Q: What surface does the binder cover on this target, a bacterial nucleic acid-binding protein with a PIN-like domain?

A: It covers a patch of helices and loops where arginines and glutamates lie alongside leucines and exposed backbone. All structures and outcomes here are predicted rather than measured, and real binding may differ.

Q: The target sequence is: MSEPVVSDTGPLITLAKLNLLHLLKQLYGEVLLPQSVHEEAVIEGIRRGFEDAHTLQRFLSQERWEPIEIRHIPDDIASSHLDQGEQESIALALAVDGLLLIDEERGREAARQHGVKVRGTLGVLVHAYRVGLITADQLRFYFGQIEERTDIWISPTLCRRLLHEVLG

The starting minibinder, 74 residues long, is: MTLKEFLLAFFPDISEEELEEFLRENLDDILSFFSDEELEELEKADFEEAEKLFSKPPRQQYLERLRKFAEENR

This is the structural model for those sequences.
Amino acid sequence: MSEPVVSDTGPLITLAKLNLLHLLKQLYGEVLLPQSVHEEAVIEGIRRGFEDAHTLQRFLSQERWEPIEIRHIPDDIASSHLDQGEQESIALALAVDGLLLIDEERGREAARQHGVKVRGTLGVLVHAYRVGLITADQLRFYFGQIEERTDIWISPTLCRRLLHEVLG
Amino acid sequence: MTLKEFLLAFFPDISEEELEEFLRENLDDILSFFSDEELEELEKADFEEAEKLFSKPPRQQYLERLRKFAEENR
């Protein structure tokens, strides 16, 4: 029944910063990540002293979500100006016919061009709300945090509009 | 107008329940195609103005997916 879910770096980092990584398990059971995403979000983040990287490392270790080595990236993806994590995330989502969690505009566009379904961090939170894992007040609170934090790059206009569409 | 209001008007045969099911999976992605300015324009738009905002190929694909989804539920 469950559709495979793959994540790029952005949603993992944002959910780690909000202490919401557990929602990924509750919603999807397991989320797949390429090795390059692990290198960026965990290894490099720890080297730079980012606390969210430690949070993510502990979560991935606890859940035993091992990063996946990607051996083939389609030529048109590989020739794009996308970073390695985005290329591998799209390639993995294609290979498993899965949903891709990704926030960056260029990565989203590339995924769509290959027929890959995408969902952003805001979409993950809306999904959690719709299945009853978080309340409407919690949804408003997390969207507010996303709008206010300078270390999270998601449009405040999109936050307000999506919240309006969902909650009225 | 909201995205929901536009889509209900654009596809008069779809029920609100069917549309909510479709948007459950697609809402954030559909809205992400719009710039901040376009989102503000959509809020003020009448149907014809909203239809123009949806005419671009990436957004247009969701109209086609919704049409196909609605046909499968008949």

With that as the reference, what does Asp28Glu in the binder's second helix do?

A: It comes out ahead in the prediction and becomes the reference. Either acid forms a salt bridge with target Arg108, hydrogen-bonds to the Gly120 backbone and touches Gly123. Glutamate trades contact with target Arg119 for Leu122 and Leu162, so its extra carbon probably improves the fit.

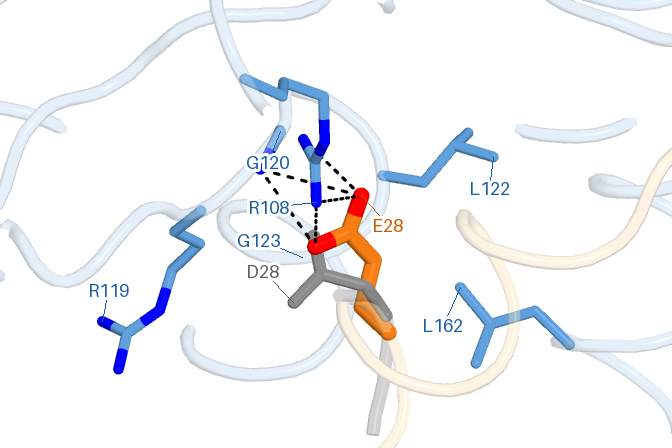
Asp28Glu near target Arg108, Gly120, Leu122 and Leu162, with the old side chain gray, the new one orange and target residues blue. These views use one predicted model apiece and draw its polar contacts as dashes; the text counts only contacts that most of the models share.

Q: What about Phe33Ser, in the same helix?

A: The calculation strongly favors it, and it is kept. Phenylalanine rests against target Arg112, which serine only grazes. Binder Asp29 gains a backbone hydrogen bond with that arginine, binder Tyr62 also hydrogen-bonds to it, and binder Leu31 reaches target Glu165. Removing the ring may free Arg112 for polar partners.

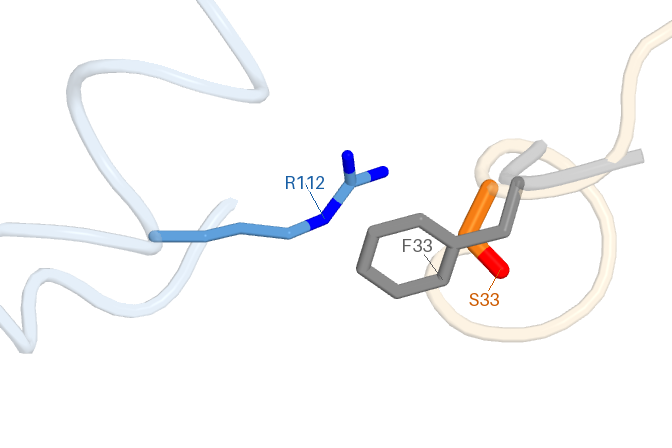
Phe33Ser beside target Arg112.

Q: And Glu28Asn?

A: That design falls far behind the reference. Asparagine retains only the contact with target Gly123, while binder Asp29 and Ser32 lose their bonds to target Arg112. A shorter, neutral side chain seems to lack the reach and charge this site suits.

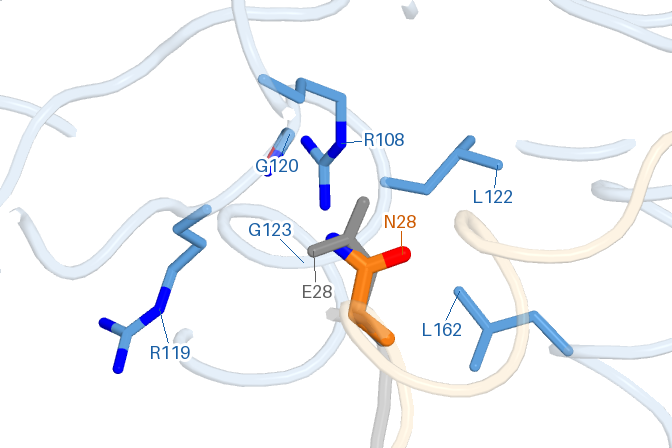
Glu28Asn with target Arg108, Gly120 and Gly123.

Q: How does Leu3Thr, in the first helix, fare?

A: It is favored and joins the reference. The backbone hydrogen bond with target Glu165 persists, and threonine's hydroxyl adds its own bond to that residue. This plausibly outweighs the loss of the backbone bond between binder Asp29 and target Arg112.

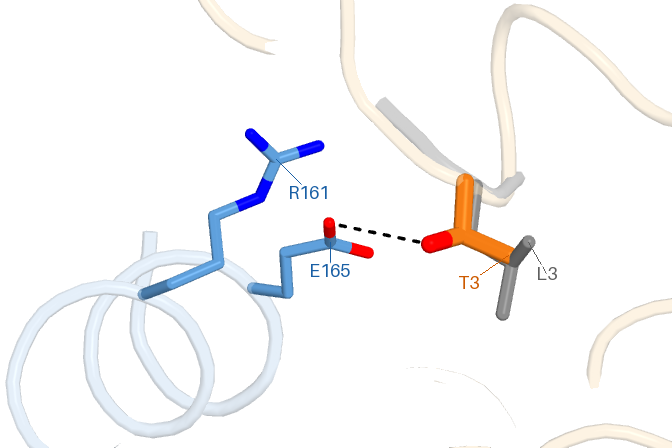
Leu3Thr near target Arg161 and Glu165.

Q: What happens with Leu31Tyr, in the second helix?

A: It comes out behind, so leucine stays. Leucine nestles against target Arg161, Leu162 and Glu165. Tyrosine hydrogen-bonds to Arg161 and Glu165 but leaves Leu162, and binder Thr3 loses its side-chain bond. Gains elsewhere, including a backbone bond between binder Lys4 and target Glu165, apparently cannot replace the nonpolar fit.

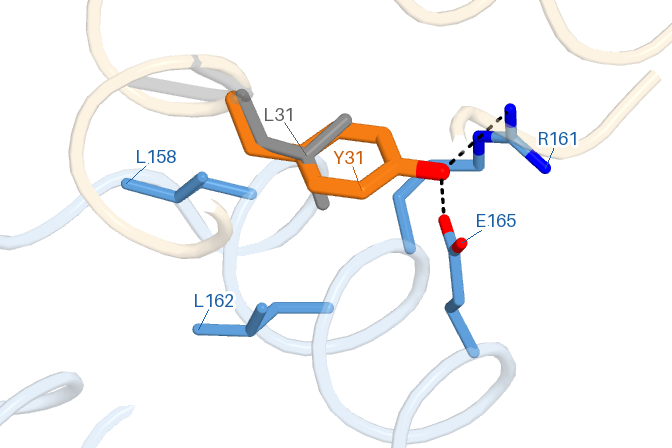
Leu31Tyr among target Arg161, Leu162 and Glu165.

Q: Suppose Asp29Trp in the second helix is paired with Asp36Gln in the third?

A: The pair is strongly disfavored and dropped. Tryptophan lies against target Val118, giving up aspartate's salt bridges to Arg108 and Arg112. Glutamine still touches target Thr157 but loses the hydrogen bond to Ser155. Either replacement could be responsible, or both.

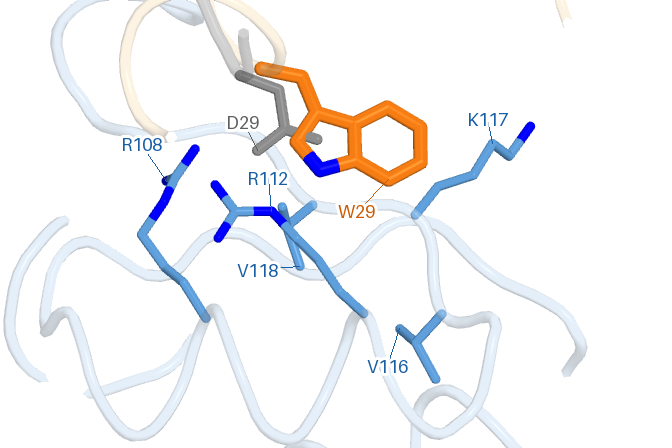
Asp29Trp with target Arg108, Arg112 and Val118.

Q: And Asp29Glu alone?

A: It comes out about level, leaving the reference unchanged. Glutamate also exchanges the salt bridges for contact with target Val118, and binder Ser32 loses its bond to target Arg112. The contacts don't explain the tie, though a negative charge near the arginines may be enough.

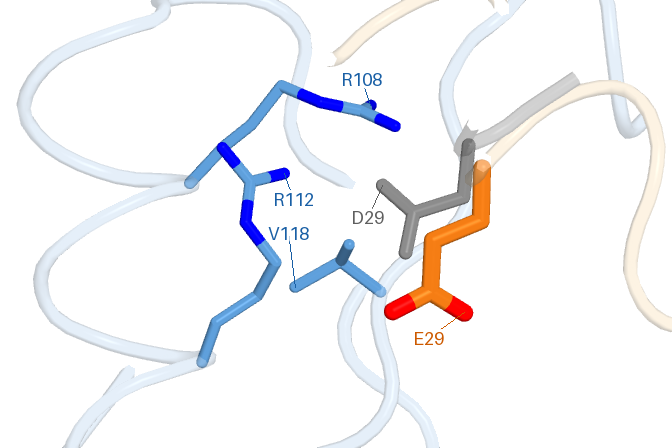
Asp29Glu near target Arg108, Arg112 and Val118.

Q: What does Glu25Trp do, earlier in that helix?

A: The calculation has no clear preference, so glutamate remains. A salt bridge with target Arg119 gives way to packing against target His127, which may be an even trade.

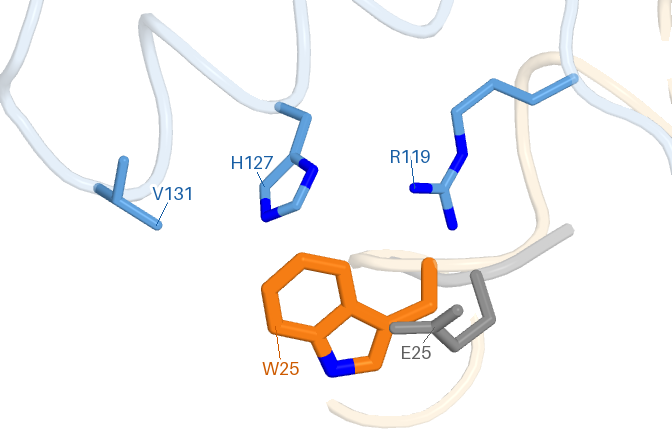
Glu25Trp with target Arg119 and His127.

Q: How about Leu31Lys?

A: It lands far behind and is discarded. The prediction cannot place this binder reliably, so its contacts are unknown. A likely cause is putting a charge where leucine meets target Leu162, close to the positive Arg161.

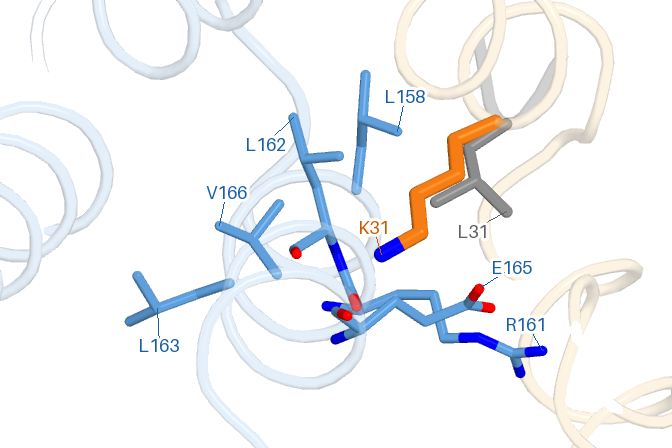
Leu31Lys overlaid on the reference pose, near target Arg161, Leu162 and Glu165.

Q: What about Glu28Lys together with Pro58Thr, in the fifth helix?

A: The calculation heavily disfavors this design, and neither replacement is kept. In the reference, binder Glu28 pairs with target Arg108, while binder Pro58 just brushes target Glu109 and Arg112. No dependable arrangement emerges for the variant. Charge reversal beside an arginine is a reasonable suspect, but the proline's role is not isolated.

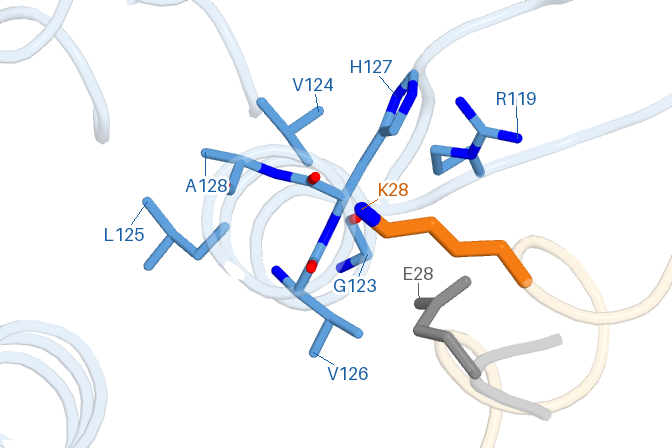
Glu28Lys superimposed on the reference pose, near target Arg119, Gly123 and His127.

Q: And Leu42Tyr in the third helix with Tyr62Phe in the fifth?

A: Together they come out ahead, and both enter the reference. Tyr42 lies against target Arg161, as leucine does, while Phe62 packs against target Arg112 instead of hydrogen-bonding to it. Binder Glu43 gains a salt bridge to Arg161, and binder Gln61 hydrogen-bonds to target Glu109 and touches Arg112. These gains seem to outweigh binder Ser32 losing its bonds to target Arg108 and Arg112, though neither replacement can take sole credit.

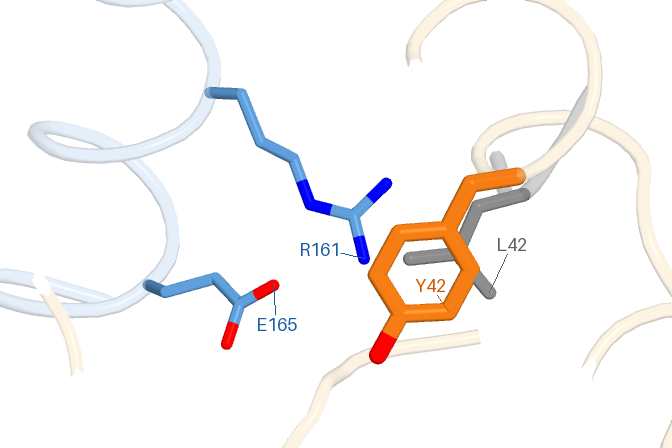
Leu42Tyr beside target Arg161 and Glu165.

Q: What follows from Glu28Gln with Phe62Leu?

A: This design trails by a wide margin, so the reference stands. Glutamine preserves glutamate's packing and its bond to the target backbone, but cannot form the salt bridge to target Arg108. Leucine has no lasting hold on target Arg112, and binder Gln61 loses its contacts too. Both the missing charge and the missing ring may contribute.

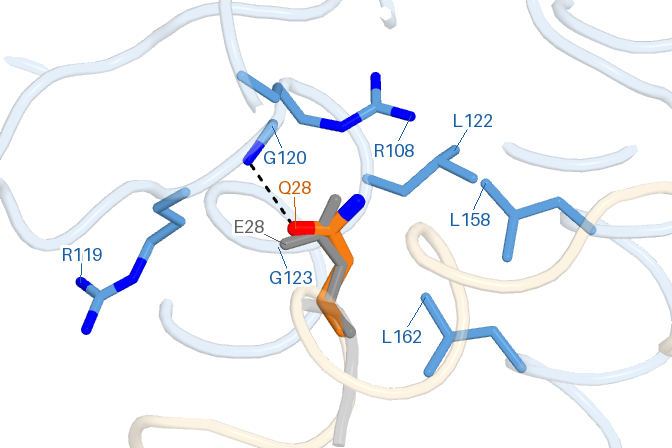
Glu28Gln among target Arg108, Gly120, Leu122 and Leu162.

Q: How do Leu31Gly and Tyr42Gln fare together?

A: They are strongly disfavored and left out. The binder's placement becomes too uncertain to read contacts. Glycine removes the side chain that meets target Leu162 and can destabilize a helix, while glutamine removes the ring against target Arg161. Their effects cannot be separated.

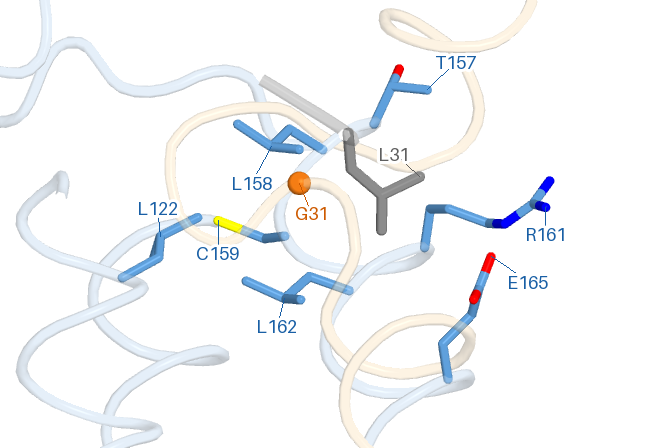
Leu31Gly overlaid on the reference pose, near target Arg161, Leu162 and Glu165.

Q: What about Arg24Asp, in the second helix?

A: It roughly ties with the reference and is not adopted. Simple contact with target Arg130 becomes a salt bridge. That looks attractive, but competition from water may leave such a pair little net benefit.

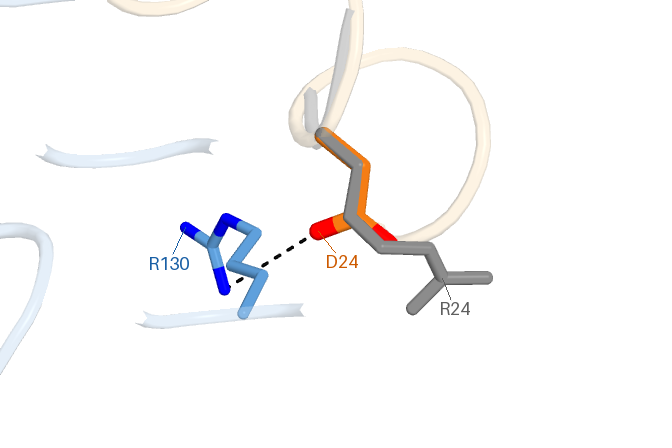
Arg24Asp beside target Arg130.

Q: And Asp29Thr?

A: The prediction puts it behind, so aspartate stays. Threonine only skims target Arg108, Arg112 and Val118, without salt bridges. Binder Ser32 regains its bond to Arg108 and binder Arg65 no longer sits near the like-charged Arg112, but binder Gln61 loses its contacts. Since glutamate is tolerated here, the lost negative charge is the likeliest explanation.

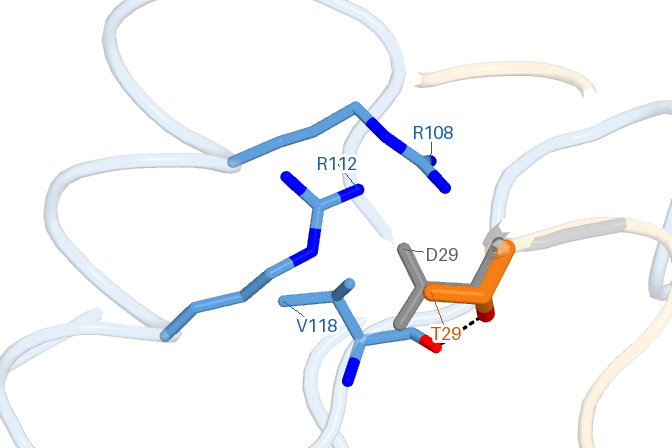
Asp29Thr with target Arg108, Arg112 and Val118.

Q: Which design leads overall?

A: The one carrying Leu3Thr, Asp28Glu, Phe33Ser, Leu42Tyr and Tyr62Phe comes out far ahead of the start, with a confidently predicted interface. Its sequence is: MTTKEFLLAFFPDISEEELEEFLRENLEDILSSFSDEELEEYEKADFEEAEKLFSKPPRQQFLERLRKFAEENR

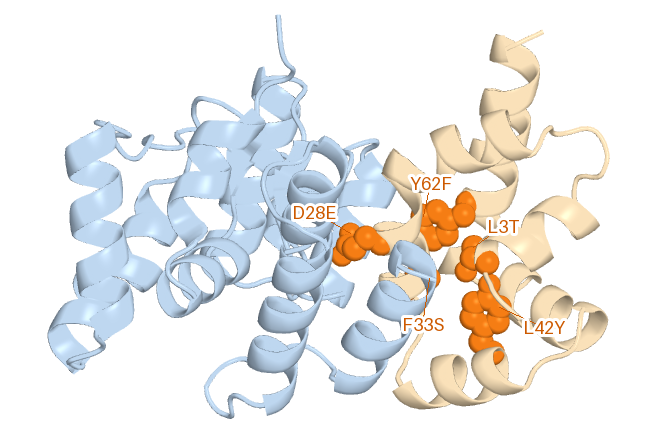
The whole final complex, with the target pale blue, the binder pale orange and side chains that differ from the start as orange spheres.

Q: So what does this target want from a binder?

A: The predictions favor an acidic second helix with a nonpolar anchor. On the binder, that means glutamate at 28 to reach target Arg108 and the nearby leucines, an acid at 29 near target Arg108 and Arg112, and leucine at 31 against target Leu162. They also favor a small serine at 33, threonine at 3 for target Glu165 and, as a pair, tyrosine at 42 and phenylalanine at 62 against target arginines. Binder positions 24 and 25 appear more tolerant.

The calculations argue against removing the charge at 28 or 29, placing tyrosine or lysine at 31, or keeping a bulky phenylalanine at 33.